# Reshaping a minibinder against a bacterial thermal regulator

The binder covered a surface of the bacterial lineage-specific thermal regulator protein that runs from a helical patch, lined with methionines and tyrosines, to two strands carrying a tryptophan and several basic side chains.

Target sequence: MATENLEKEMNRGFLQLVILIVLETPMYGYMMMKNMQEKGAVIEESTLYPLMRRLESQGLLTSRWDTSENKARKYYQITEEGKVVRDKLADIVRKQFMLVEKLKGGDIK

Starting minibinder, 66 residues: SPELESLISQFSKAVRAYENREETGSGEFLSFIGFDDDDDDDDDVVDEIFLDAKKYFTKKILSLLQ

This is the structural model for those sequences.
């Protein structure tokens, strides 16, 4: 469906912002998926893991393994550099929303 | 050492779940490693997660073998 393709294109950068917002609190994969679903963000695991690795390689996330309690969990958390990028991206999204609203309703006599 | 025994046990469980994924699906492995057990994951992504885990477990276990 054409809408689904356009939605994927629009979501590419937005999902990275969502990940950076959520990971102010250290989380492993399942925690992230649950937290995002509860807030209305739908993301597939096959999309999430590559994005987290990309963000880590860029220095915006850090990770650590926790093998206590006889479980293996990889926790991710935003870095200080990541917080700077997050705030810039959040500002961009806000401006884009304001532009959309202005174009929809700002020109009526 | 109890830490070494725990790590070997965890790694063995992860390897078994990963190797059996054709029969049981990748959900058991993904759940053990702390990911959603949804079956729509790409095989390449599952393999990358396993290699990441294998790298960690191998390095940690070797560091404790003294």

The binder's acidic loop lay against the helical patch around target E45. Its third helix crossed target Y49 and W65, and its first helix reached target T67. All structures and effects described here were predicted by computer and assessed at the interface, not measured.

Each mutant was built on, and compared with, the best design so far, called the reference. Substitutions always refer to binder residues.

## 1. I33V and D41E

Binder I33 rested on target W65, while binder D41 hydrogen-bonded to the backbone of target S46 and lay near the like-charged target E45. The pair was predicted to leave binding about the same and was not kept. V33 only grazed the target and E41 made no stable contact, suggesting that the original contacts were dispensable.

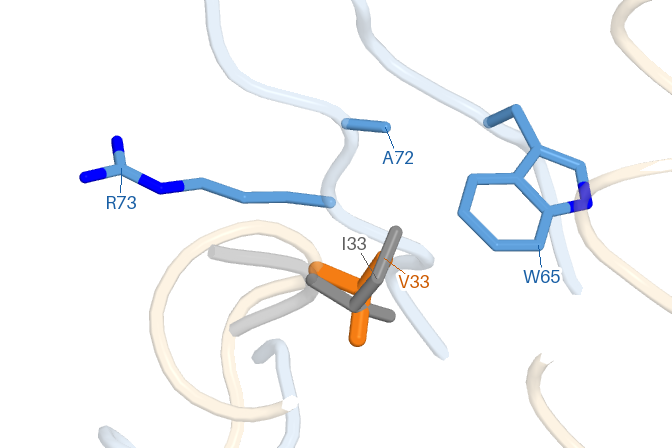
I33V beside target W65, A72 and R73, with the old side chain gray, the new one orange and target residues blue. Dashes in these pictures mark polar contacts in a single prediction; only those that persist from model to model count as bonds in the text.

## 2. G34A and D42Q

Binder G34 formed backbone hydrogen bonds with target G29 and Y30, and binder D42 brushed target S46. This mutant was expected to be a weaker binder, and it could not be placed reliably. Even a methyl group may hinder glycine's close approach, although D42Q could also have contributed.

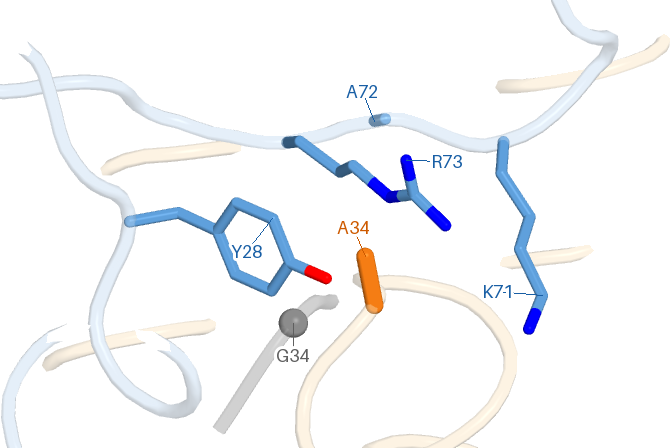
G34A near target Y28, K71, A72 and R73.

## 3. E48A

Binder E48, in the third helix, formed a salt bridge with target R53. Alanine was predicted to make little difference, and the reference stayed. The bridge may have mattered little, but the mutant's position on the target was uncertain.

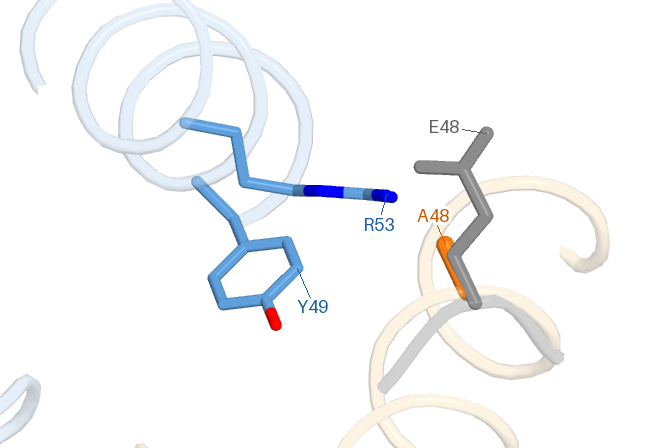
E48A with target Y49 and R53.

## 4. S26G

Binder S26, in the second helix, had no lasting contact with the target. Affinity was expected to remain similar, as suits a position outside the interface, although the modelled complex was unreliable. The substitution was dropped.

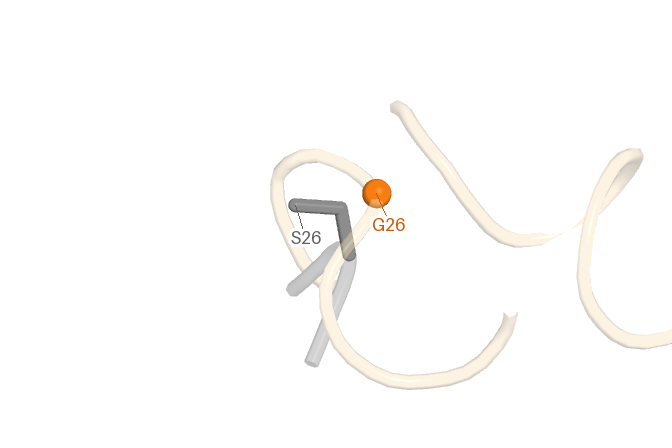
S26G, with no target residue near enough to be drawn.

## 5. F35W and D38N

In the binder's loop, F35 lay against target G29, E45, Y49 and M52, while D38 made no stable contact. Together the substitutions were predicted to strengthen binding greatly, and this mutant became the reference.

Binder W35 kept those neighbors and also reached target M33 and L48, whereas N38 remained free. Hydrogen bonds from binder G34 to target G29 and from binder D52 to target Y49 disappeared. The larger indole ring probably filled the hydrophobic pocket more completely, though removing a loop charge may also have helped.

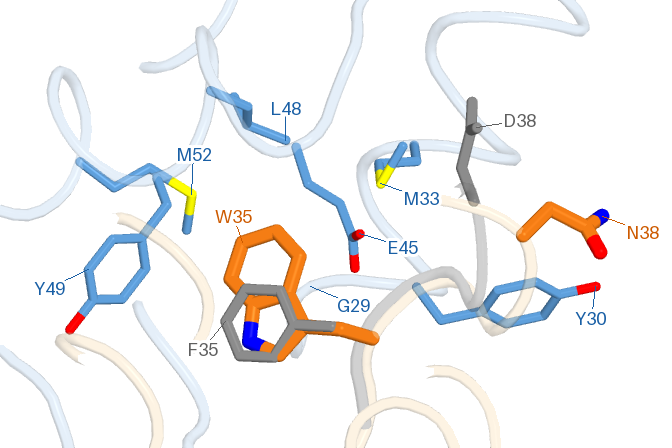
F35W and D38N with target G29, M33, E45, L48, Y49 and M52.

## 6. A53V

Binder A53, in the third helix, sat against target W65. Valine was expected to reduce affinity. It still touched the tryptophan, but binder I33 no longer did, suggesting that the branched side chain crowded a space suited to a methyl group.

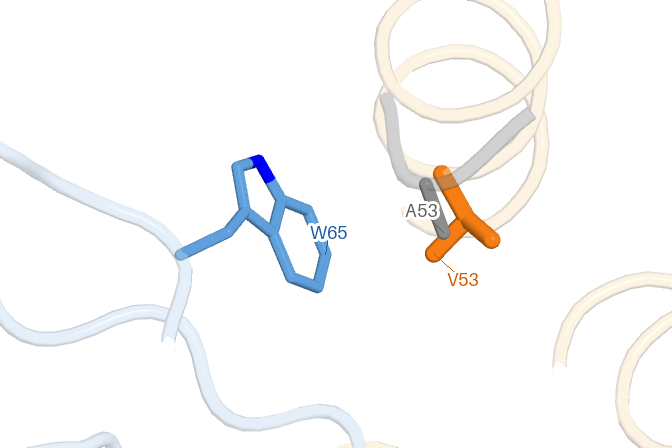
A53V against target W65.

## 7. L30T and I33S

In the second helix, binder L30 skimmed target E45 and binder I33 leaned on target W65. A much weaker binder was predicted, with no dependable binding arrangement. Making both hydrophobic residues polar may have loosened the binder's own packing as well as the interface.

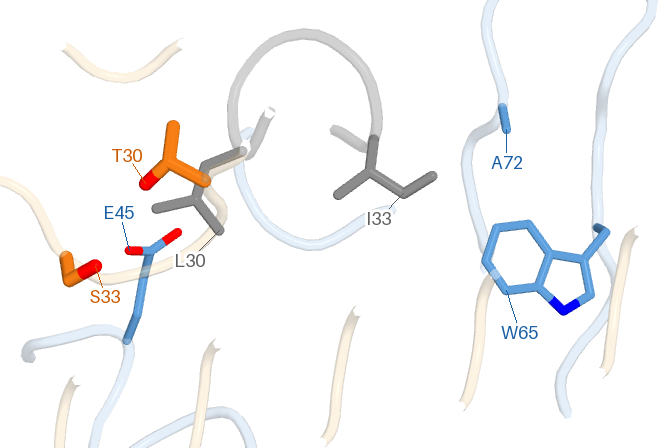
L30T and I33S overlaid on the reference pose, near target E45, W65 and A72.

## 8. Q10Y and D52Y

Binder Q10 touched target T67 and N70, hydrogen-bonding to the former's backbone, and binder D52 formed a salt bridge with target K74. The two tyrosines were predicted to weaken binding sharply. No trustworthy complex emerged, so the lost charge pair and the added bulk were both only possible causes.

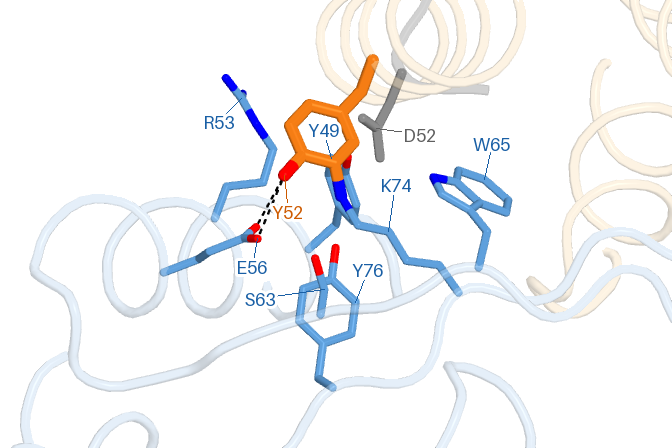
D52Y among target Y49, R53, W65, K74 and Y76.

## 9. S31D and E48Q

Binder S31 lightly touched target R73, and binder E48 had a backbone hydrogen bond with target Y49. These substitutions were expected to lower affinity. Binder D31 gained a salt bridge with target K71, and Q48 lay against target Y49 and R53. However, binder D52 lost target K74 and binder D36 lost its hydrogen bond to target E45, which may have outweighed the gains.

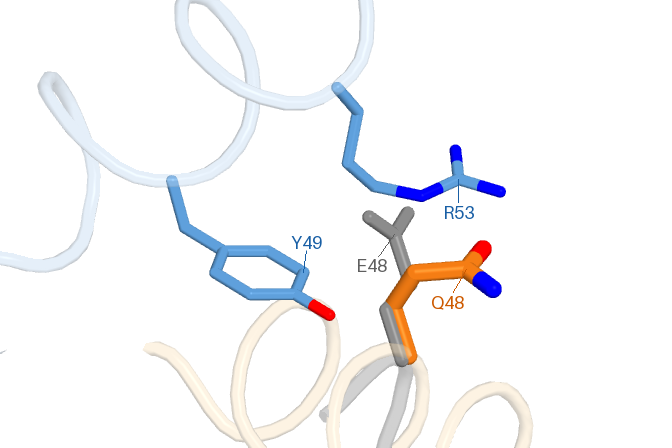
E48Q beside target Y49 and R53.

## 10. I33D and Y56E

Binder I33 and Y56 both contacted target W65, and Y56 also covered target T67. Predicted binding fell steeply, and the mutant found no convincing placement. Carboxylates are costly to bury and were probably poor partners for the tryptophan's nonpolar face.

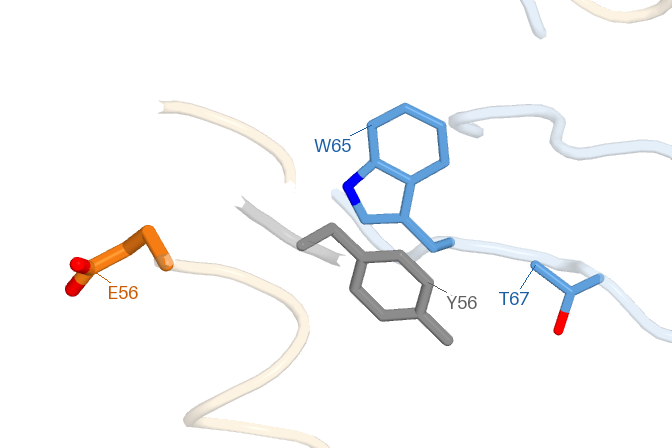
Y56E overlaid on the reference pose, with target W65 and T67.

## 11. I49F and Y56L

Along the third helix, binder I49 met target Y49, and binder Y56 spanned target W65 and T67. The mutant was expected to bind far more weakly, and its pose was uncertain. Both positions remained hydrophobic, so shape was the likelier problem: a rigid ring may not fit at 49, or leucine may cover too little at 56.

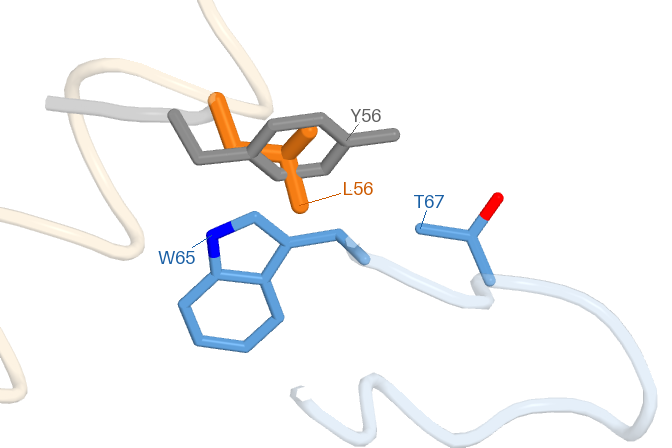
Y56L with target W65 and T67.

## 12. G34K and D36I

Binder G34 made a backbone hydrogen bond with target Y30, while binder D36 touched target M33 and E45, with a backbone hydrogen bond to the latter. A large loss of affinity was predicted, without a reliable complex. Replacing both neighbors of binder W35 may have distorted the loop that presents it.

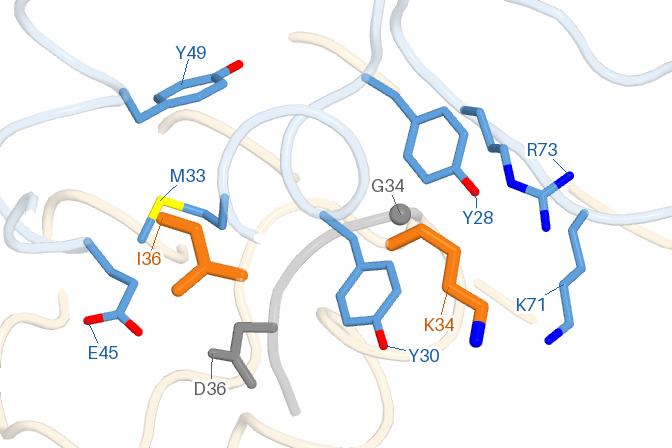
G34K and D36I near target Y28, Y30, M33, E45 and R73.

## 13. K13R

Binder K13, in the first helix, just reached target N70. Arginine was expected to leave affinity essentially unchanged and was not retained. It made no consistent contact, as might be expected for a similar side chain at the rim.

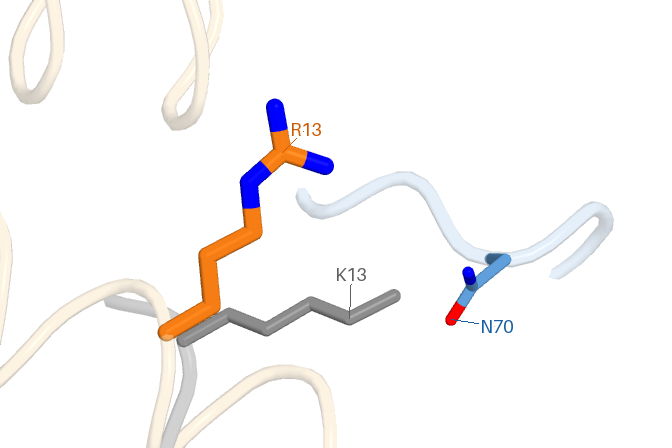
K13R near target N70.

## 14. D39N

Binder D39, in the acidic loop, had no regular partner on the target. Predicted binding held roughly level, so the reference stood. Binder N39 touched and hydrogen-bonded to target E45, but an exposed hydrogen bond competes with water and may have added little.

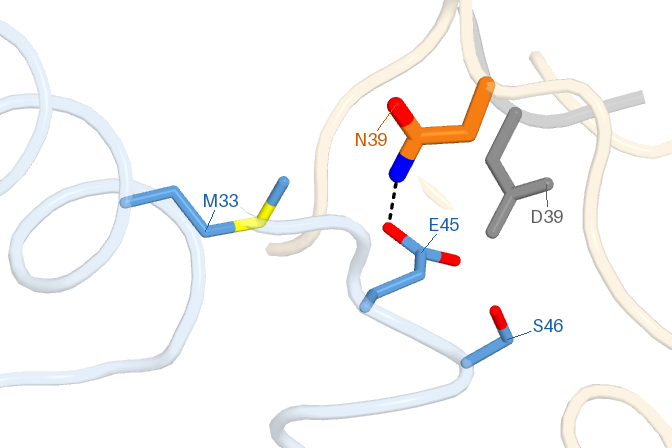
D39N with target M33, E45 and S46.

## 15. V45A and D52Y

Binder V45 nestled against target S46 and Y49, and binder D52 paired with target K74. These substitutions were predicted to weaken binding severely, leaving no credible pose. D52Y was shared with mutant 8, which cast suspicion on it, although shrinking the valine could also have cost packing.

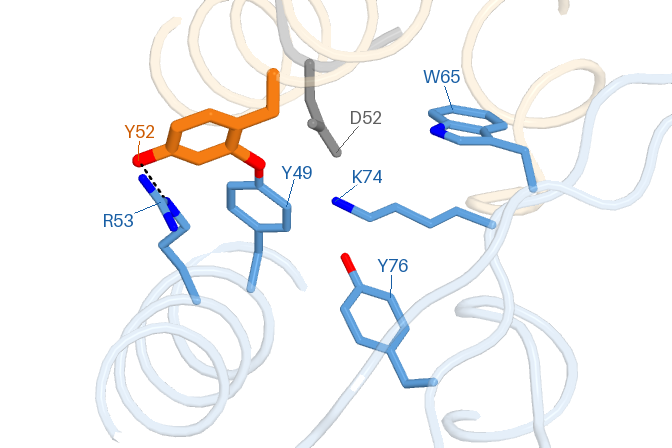
D52Y with target Y49, R53 and K74.

## 16. E48K and A53L

Binder E48 had its backbone hydrogen bond with target Y49, and binder A53 adjoined target W65. The pair was expected to reduce affinity greatly. Binder K48 only grazed target Y49 and R53. Binder L53 touched target W65, but binder I33 lost that contact, as in mutant 6. Crowding probably recurred, perhaps compounded by a positive charge near the target's arginine.

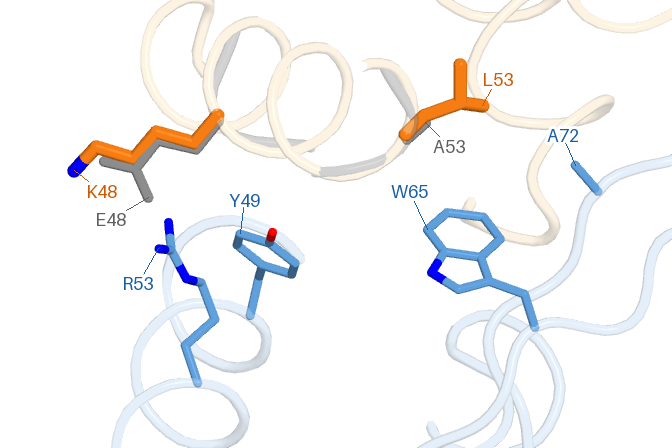
E48K and A53L with target Y49, R53, W65 and A72.

## 17. G34Q

Binder G34 contacted target Y30 through a backbone hydrogen bond. Glutamine alone was predicted to give a much weaker binder. It kept that bond and reached target Y28 and R73, but nearby binder F32, I33 and D36 each lost an interaction. Together with mutants 2 and 12, this suggested that the loop needed glycine's small size or backbone freedom.

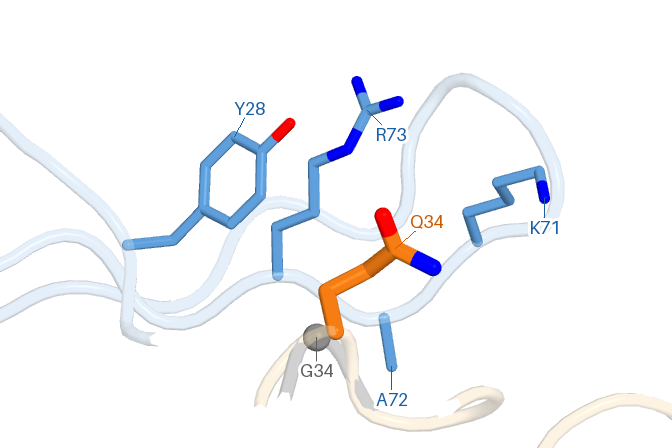
G34Q near target Y28, K71, A72 and R73.

## 18. Q10L and I49M

Binder Q10 lay along target T67 and N70, with a hydrogen bond to the T67 backbone, and binder I49 rested on target Y49. The pair was expected to enhance affinity and became the reference.

Binder L10 and M49 kept the same neighbors, though leucine gave up the hydrogen bond. Binder K13 and F32 gained hydrogen bonds with target N70 and A72, respectively, while binder I33 left target W65. Leucine and flexible methionine may have settled more comfortably than the aromatic rings tried earlier, but their contributions were not separated.

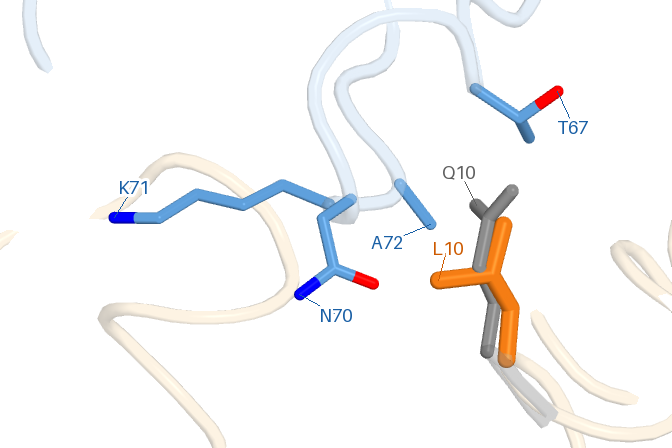
Q10L with target T67, N70, K71 and A72.

## 19. D41V

In the reference, binder loop residue D41 had no persistent target contact. Valine was predicted to strengthen binding and was kept. It packed against target E45, while binder N38 gained a hydrogen bond to that glutamate and binder D42 a backbone hydrogen bond with target S46. Removing a negative charge probably let the loop approach the glutamate, consistent with the lack of gain when D41E preserved the charge in mutant 1.

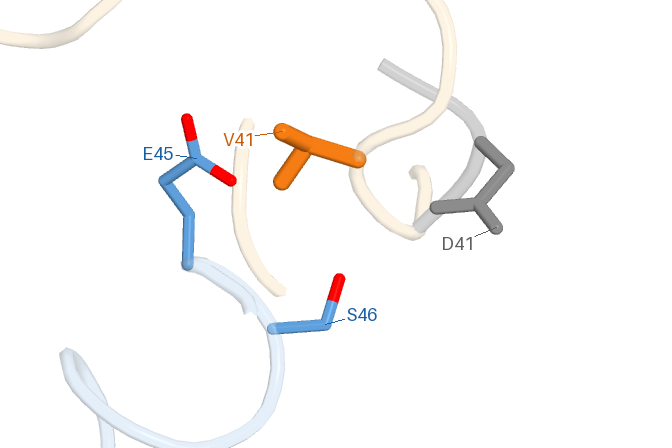
D41V with target E45 and S46, the previous binder overlaid on the new pose.

## What the target wants from a binder

Mutant 19 was the best design overall, carrying Q10L, F35W, D38N, D41V and I49M. It was expected to be a much stronger binder than the starting design, and its interface was modelled with confidence.

Final sequence: SPELESLISLFSKAVRAYENREETGSGEFLSFIGWDDNDDVDDDVVDEMFLDAKKYFTKKILSLLQ

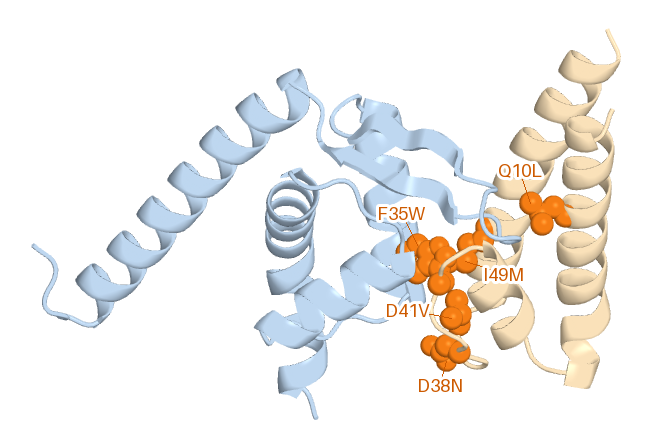
The whole final complex, with the target pale blue, the binder pale orange and side chains that differ from the start as orange spheres.

The predictions favor a large aromatic at binder position 35, filling the pocket formed by target M33, L48, Y49 and M52, with glycine just before it. Near target E45, they favor neutral loop residues, particularly valine at 41, although neutralizing position 39 brought no clear gain.

Along the binder's third helix, the favored pattern is valine at 45 and methionine at 49 against target Y49, aspartate at 52 facing target R53 and K74, and a small alanine at 53 with tyrosine at 56 against target W65. Binder L7, L10 and F57 complete the hydrophobic cover around target T67. Several of these preferences rest on paired substitutions, and L7 and F57 were never varied.

The predictions most directly disfavor a side chain at binder position 34 and extra bulk at 53. More tentatively, they argue against polar residues at 33 and against giving up the acid at 52 or the aromatic ring at 56. New contacts seemed to offer little when they came at the expense of existing ones.